# Shaping a minibinder for an arginine-rich site on dihydroneopterin aldolase

Arginine asks two things of a binding partner: polar groups for its charged tip and nonpolar surface for its long stem. This site on 7,8-dihydroneopterin aldolase from Actinomycetota posed that problem repeatedly, mixing arginines with exposed methionine, proline and loop backbone.

Target sequence: MTNASHRDDRVELRGLRVMGLCGVLPEERARRQPFEIDVDVFVDLLRAGSTDELADTVDYGALCERIDALAGEEQYSLLEKFAARVAEVVLATPSVAAVTVNVRKLRPPVAQHLSTSGVRIHRTKS

Starting 87-residue minibinder: GISLDGISKLNLYAWPVDRNDDSIYAVYIEYILESEPKKKKSIYIEISREEFLKLVKSVIDKAKKSGFEIEQYIIYSGDIDLSIKKQ

Structure prediction before any mutation:
């Protein structure tokens, strides 16, 4: 039986750029800023690898569109909430067992030379 | 330059890639085609400040000639947010 073999299988998104409202500073609440999102969608890929059918895997194009729409439609104070909402959207797909989300603020509002500020979360379907 | 032909809405967001050195701008453009009104498309590029300034001027000039309303044009600490929508 191959149940253990699909626990590490995943569809990966790397470097998805979206514009969103996330932060506690007044300018962050008023103006969209750039975020970069990585997603690991944990899903058994054995069947898709056998059938070569789109219906047997996660449509990453559609997923990118839903995440981009989420960022445009909602506003957050914390990166943790943004990441949690992305995770919820991904987990809404029945075949998905778990998700890892990394959301990075590309222009963190700090005085230091800091490339990004971000959160990384992991959620399982319970 | 960007052609506005067939575009119903465009948002341009730009910022210096390095907040302490504005020689290169990151430019993120979102747009909607009249032919695909439910689908948002995007482009991300990094260009020189000179090319960036020409791009912004070109978008504004073309919008005025092509019947777009400028919904937003904000300049903040070197960042630019520009939104146009066909009337």
């Amino acid at each position: 039986m191959t149940n253990a073999s699909h626990r590490d299988d995943r569809v990966e998104l790397r470097g998805l750029r979206v514009m969103g409202l996330c932060g506690v500073l007044p300018e962050e609440r008023a103006r969209r800023q750039p975020f970069e999102i990585d997603v690991d969608v944990f899903v058994d890929l054995l069947r898709a690898g056998s059938t070569d059918e789109l219906a047997d895997t996660v449509d990453y194009g559609a997923l990118c569109e839903r995440i981009d729409a989420l960022a445009g439609e909602e506003q957050y104070s914390l990166l943790e909430k943004f990441a949690a909402r992305v995770a919820e959207v991904v987990l809404a797909t029945p075949s998905v067992a778990a998700v890892t989300v990394n959301v990075r603020k590309l222009r963190p509002p700090v005085a230091q030379h800091l490339s990004t500020s971000g959160v990384r979360i992991h959620r399982t379907k319970s | 330059g960007i052609s506005l032909d067939g575009i119903s809405k465009l948002n341009l967001y730009a910022w210096p890639v390095d907040r302490n050195d504005d020689s290169i701008y990151a430019v993120y453009i979102e747009y909607i085609l009249e032919s695909e009104p439910k689908k948002k498309k995007s482009i991300y590029i990094e260009i020189s400040r000179e090319e960036f300034l020409k791009l912004v001027k070109s978008v504004i000039d073309k919008a005025k000639k092509s019947g777009f309303e400028i919904e937003q044009y904000i300049i903040y600490s070197g960042d630019i947010d520009l939104s146009i929508k066909k009337q």

All structures and outcomes here were computed, and none was checked by experiment.

## The first strand and its loop

The first design changed binder tyrosine 13, which lay against the target's Met19, to phenylalanine. Predicted affinity was essentially unchanged, so tyrosine stayed. The new ring touched target Met19 and Arg32, suggesting that the hydroxyl was dispensable.

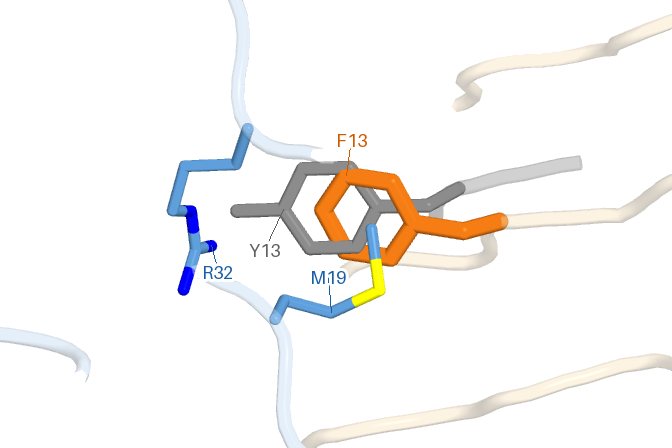
Tyrosine 13 to phenylalanine beside target Met19 and Arg32, with the old side chain gray, the new one orange and target residues blue. Here and below, any dashes link polar atoms that lie close in one sampled model; a bond that most other predictions lack is treated as absent in the text.

In the binder's loop, arginine 19 to asparagine was paired with asparagine 20 to phenylalanine. The arginine had hydrogen-bonded to the backbone of target Pro108, and the asparagine to target His113. The pair was predicted to strengthen binding and became the working design, the basis for further substitutions. Asn19 bonded to target Arg107 and the backbone of Leu114 and Ser115, while Phe20 rested on target Gln112 and His113. Either the polar network or the ring's packing could have helped.

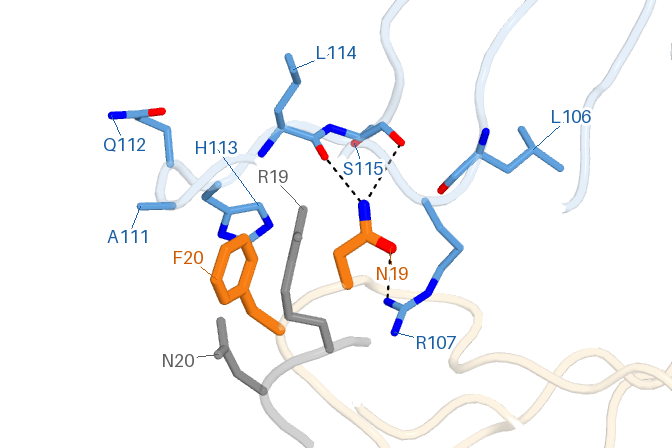
Arginine 19 to asparagine and asparagine 20 to phenylalanine, with target Arg107, His113, Leu114 and Ser115.

Next, that phenylalanine 20 went to arginine, and lysine 39, which grazed target Glu65 from another loop, also to arginine. This design came out behind in the prediction. Arg20 hydrogen-bonded to target His113 and the Ala111 backbone, and Arg39 formed a salt bridge with Glu65. However, binder Asn19 lost its bonds to target Arg107 and Leu114, perhaps outweighing those gains.

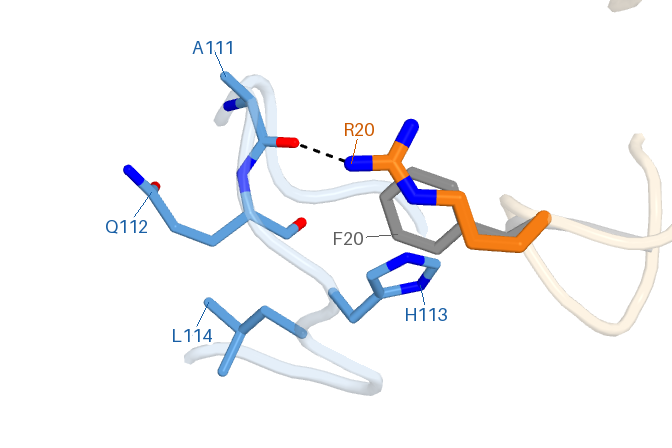
Phenylalanine 20 to arginine, near target Ala111 through Leu114.

## Other binder loops

Serine 77, whose backbone hydrogen-bonded to target Arg107, was changed to tryptophan. Predicted affinity was lower. The backbone bond survived, and the contacts did not explain the decline.

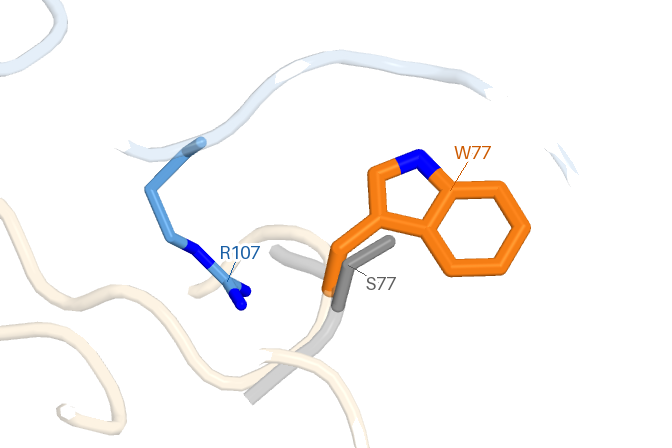
Serine 77 to tryptophan, beside target Arg107.

Lysine 39 to asparagine replaced the side chain that skimmed target Glu65. The prediction hardly moved, and lysine was retained. Asn39 had no lasting partner, so the glancing contact probably mattered little.

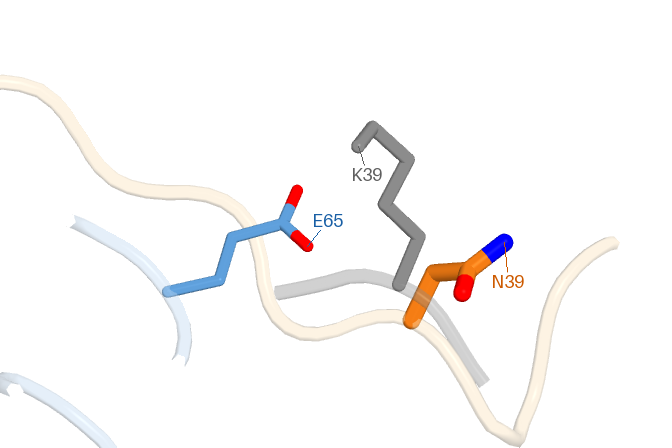
Lysine 39 to asparagine, with target Glu65.

## The strands and their neighbouring loops

Tyrosine 13 to leucine came with tyrosine 76 to phenylalanine. The former tyrosine had touched target Met19, and the latter, on the fourth strand, target Glu27 and Arg31. Together the substitutions were predicted to diminish binding sharply. Leu13 met target Met19, Gln33 and Pro34, and Phe76 kept the old packing, but binder Asp79 lost its salt bridge to target Arg31, and binder Asn19 its bond to target Ser115. The fit may have shifted across the interface.

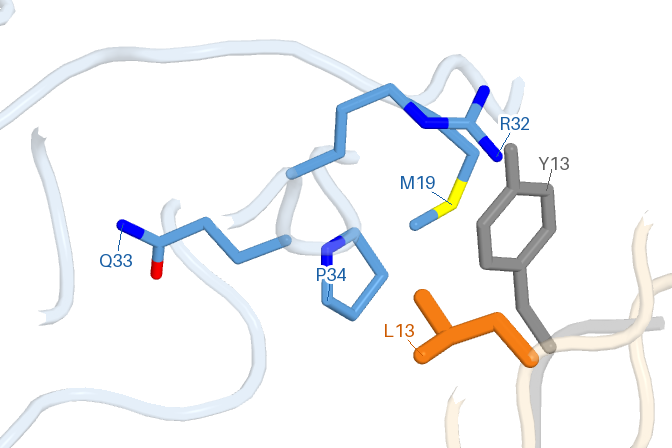
Tyrosine 13 to leucine, among target Met19, Arg32, Gln33 and Pro34.

Another design combined tyrosine 28 to methionine, on the second strand, with aspartate 81 to asparagine, on the fifth. The tyrosine had leaned on target Met19, and the aspartate had formed a salt bridge with target Arg31. Predicted affinity was higher, and both substitutions entered the working design. Met28 reached target Arg17 as well as Met19, Asn81 bonded to the backbone of target Arg32, and binder Tyr44 bonded to Arg17. A flexible chain may have fitted this target strand better than a ring, although neither substitution was tested alone.

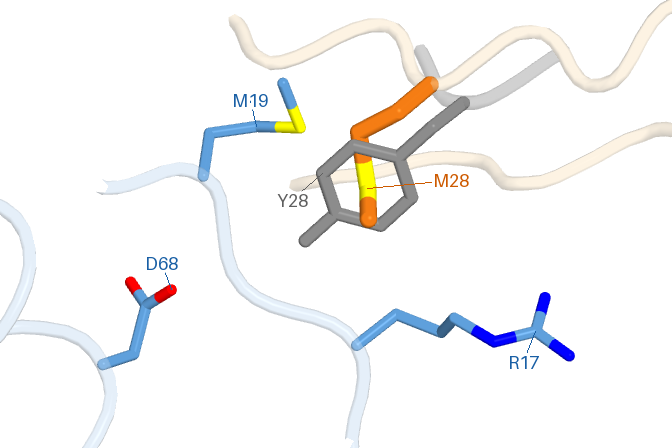
Tyrosine 28 to methionine, with target Arg17, Met19 and Asp68.

Asparagine 19 to aspartate was then joined by aspartate 79 to glycine. The asparagine had held target Arg107 and nearby backbone, while the aspartate bridged target Arg31 and Arg107. The pair was predicted to weaken binding. Asp19 gained a salt bridge to Arg107 but lost the backbone bonds, and Gly79 only brushed Arg107. The new charge pairing apparently could not repay those losses.

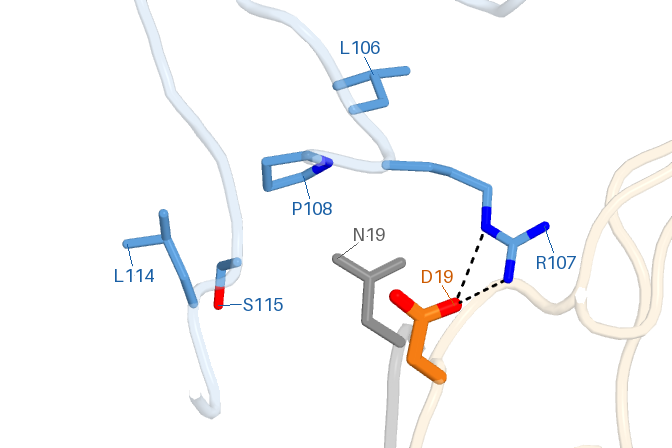
Asparagine 19 to aspartate, near target Leu106, Arg107, Leu114 and Ser115.

Methionine 28, lying across target Arg17 and Met19, was changed to tyrosine, and lysine 40, salt-bridged to target Asp68, to aspartate. The design came out far behind in the prediction. Tyr28 touched only Met19, and Asp40 made no stable contact. Reversing a charge that had complemented Asp68 was a plausible cause, as was the reduced packing.

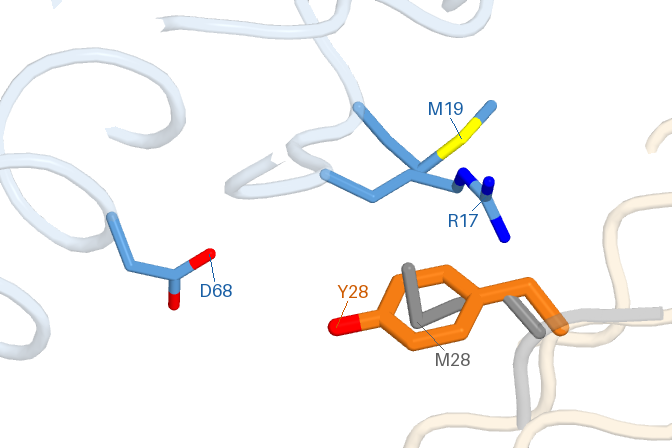
Methionine 28 to tyrosine, with target Arg17, Met19 and Asp68.

Tyrosine 13 to arginine and asparagine 19 to tyrosine replaced a ring touching target Met19 and Arg32 and an amide bonded to target Arg107 and loop backbone. Predicted affinity was far lower. The binder could not be placed reliably, leaving its contacts unknown. Repulsion from the target's arginines or crowding at the loop might have contributed.

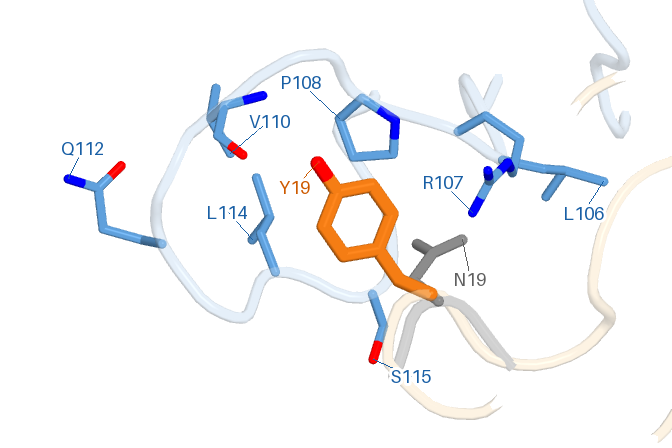
Asparagine 19 to tyrosine, overlaid on the working design's pose near target Leu106, Arg107, Leu114 and Ser115.

## In and around the contact face

Phenylalanine 52, in the binder's helix and without a steady target partner, was changed to alanine. This was predicted to boost binding and was carried forward. Ala52 also lacked target contact, though binder Gln72 gained a hydrogen bond to the backbone of target Ala30. The effect was presumably indirect, perhaps an adjustment of the fold.

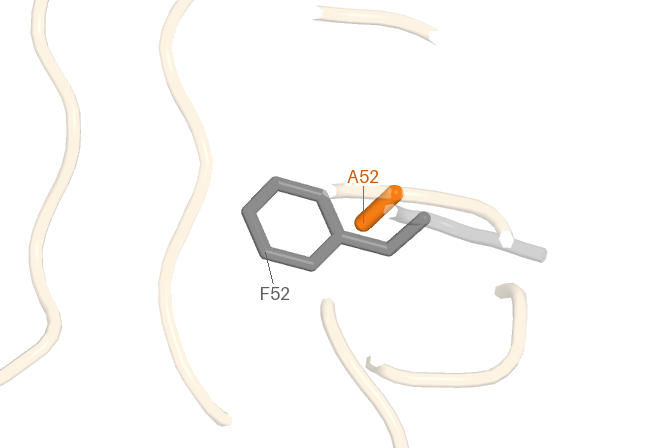
Phenylalanine 52 to alanine, with no target residue close enough to draw.

Phenylalanine 20, now against target His113 and Leu114, went to isoleucine. The two designs were about level in the prediction, so phenylalanine remained. Ile20 touched only His113, suggesting that a smaller nonpolar group could suffice.

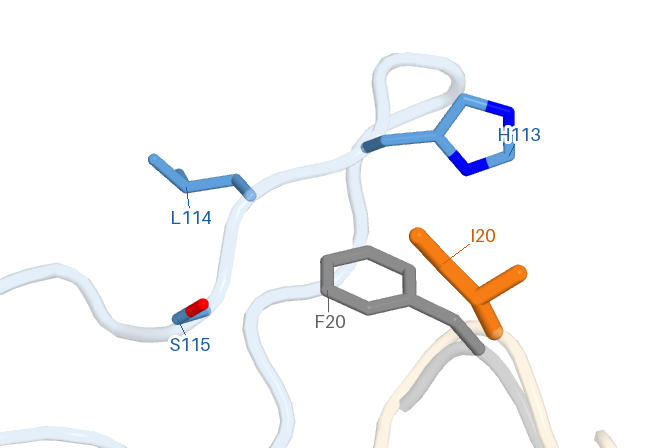
Phenylalanine 20 to isoleucine, beside target His113, Leu114 and Ser115.

On the third strand, isoleucine 45 to methionine altered a residue with no persistent target contact. Predicted binding stayed much the same, and the substitution was dropped. Met45 likewise found no partner, which probably explained the tolerance.

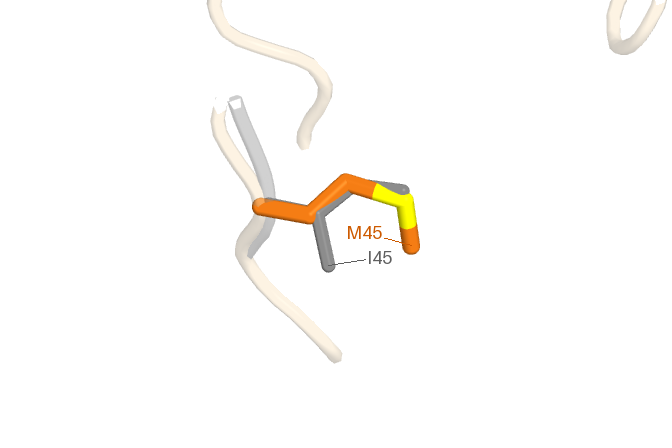
Isoleucine 45 to methionine, with no target residue within drawing range.

Tyrosine 76, which hydrogen-bonded to target Glu27 and lay against it and Arg31, was changed to histidine. No appreciable change in affinity was predicted, and tyrosine stayed. His76 preserved the packing without the bond, implying that the bond added little.

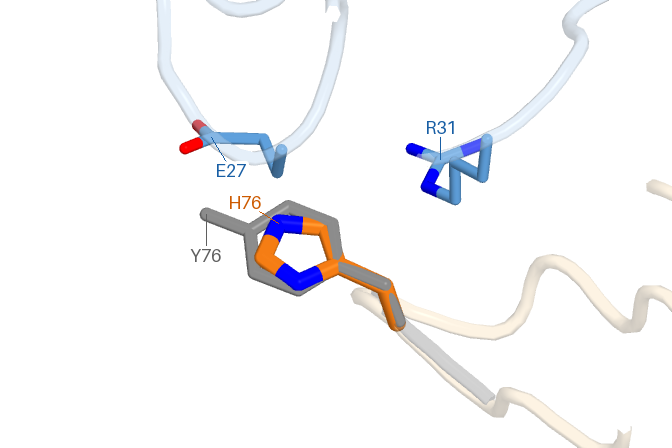
Tyrosine 76 to histidine, with target Glu27 and Arg31.

## Polar contacts on the strands and loop

Glutamate 30 to isoleucine accompanied glutamine 72 to leucine. The glutamate had sat near the like-charged target Asp68, and the glutamine had bonded to the backbone of target Ala30. The combination was predicted to weaken binding greatly. Ile30 scarcely reached target Met19, and Leu72 had no steady contact. Binder Lys40 also lost its bridge to Asp68, and binder Tyr76 its packing against target Arg31. Any relief of repulsion seemed to be outweighed.

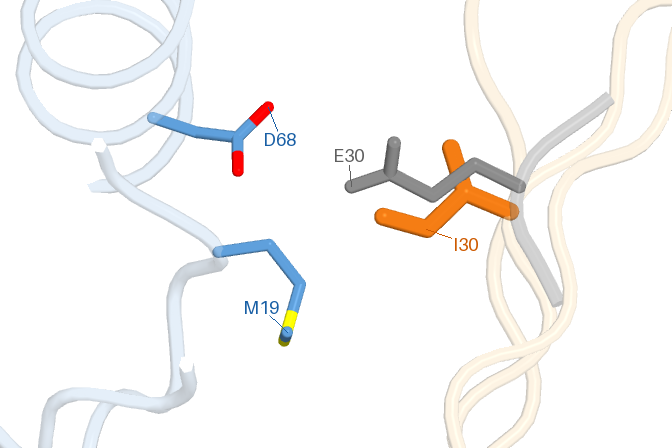
Glutamate 30 to isoleucine, near target Met19 and Asp68.

Tryptophan 15, which covered target Met19, Pro34 and Arg107, went to tyrosine, while asparagine 19, bonded to Arg107 and the target's loop backbone, went to aspartate. Predicted affinity was lower. Tyr15 kept those partners and added a hydrogen bond to target Arg17, whereas Asp19 again exchanged backbone bonds for a salt bridge. Aspartate's side chain cannot donate hydrogen bonds as asparagine's does, which may have hurt both designs containing it, though it was never tested alone.

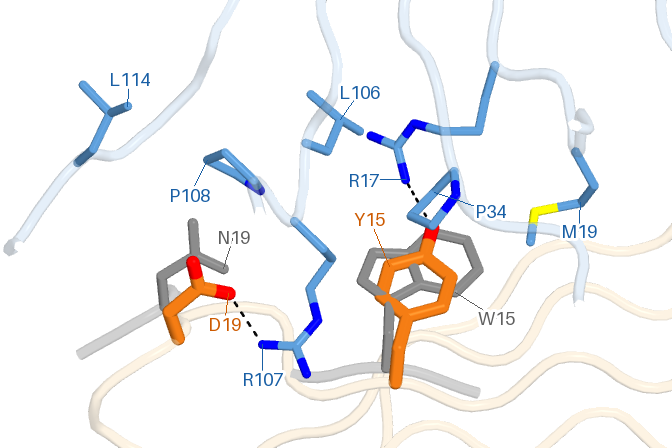
Tryptophan 15 to tyrosine and asparagine 19 to aspartate, with target Arg17, Met19, Pro34, Arg107 and Leu114.

## The whole interface

The best design carried arginine 19 to asparagine, asparagine 20 to phenylalanine, tyrosine 28 to methionine, phenylalanine 52 to alanine and aspartate 81 to asparagine. It came out far ahead of the start in the prediction, with a confidently modelled interface.

Final sequence: GISLDGISKLNLYAWPVDNFDDSIYAVMIEYILESEPKKKKSIYIEISREEALKLVKSVIDKAKKSGFEIEQYIIYSGDINLSIKKQ

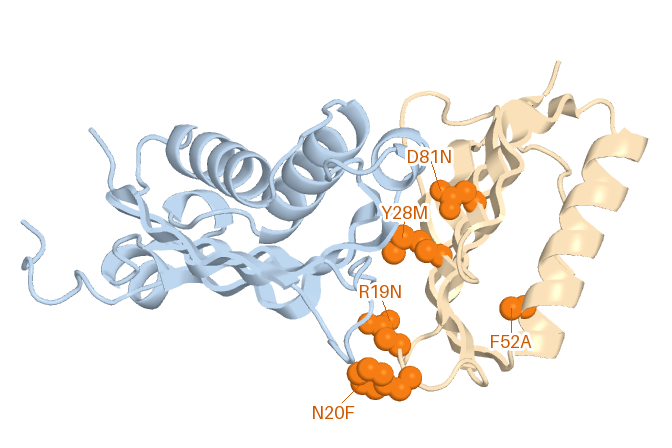
The final complex, with the target pale blue, the binder pale orange and side chains that differ from the start as orange spheres.

The predictions favored covering target Met19 and its neighbours with aromatic rings at binder positions 13 and 15 and a flexible nonpolar chain at 28. Against the target's loop, they favored a small amide at 19 for backbone hydrogen bonds and a hydrophobic residue at 20. Around target Arg31, Arg32 and Arg107, the preferred binder offered a ring at 76, a carboxylate at 79 and an amide at 81. It also had lysine at 40 for target Asp68, glutamine at 72 for the target's backbone, and a small residue at 52 in its helix.

The predictions argued against tryptophan at binder position 77. Less certainly, since these substitutions came in pairs, they argued against losing the ring at 13, placing charge at 19 or 20 or bulk at 19, and stripping away the polar partners at 40, 72 and 79. Even on this arginine-rich surface, designs that gained a salt bridge while giving up backbone hydrogen bonds had lower predicted affinity.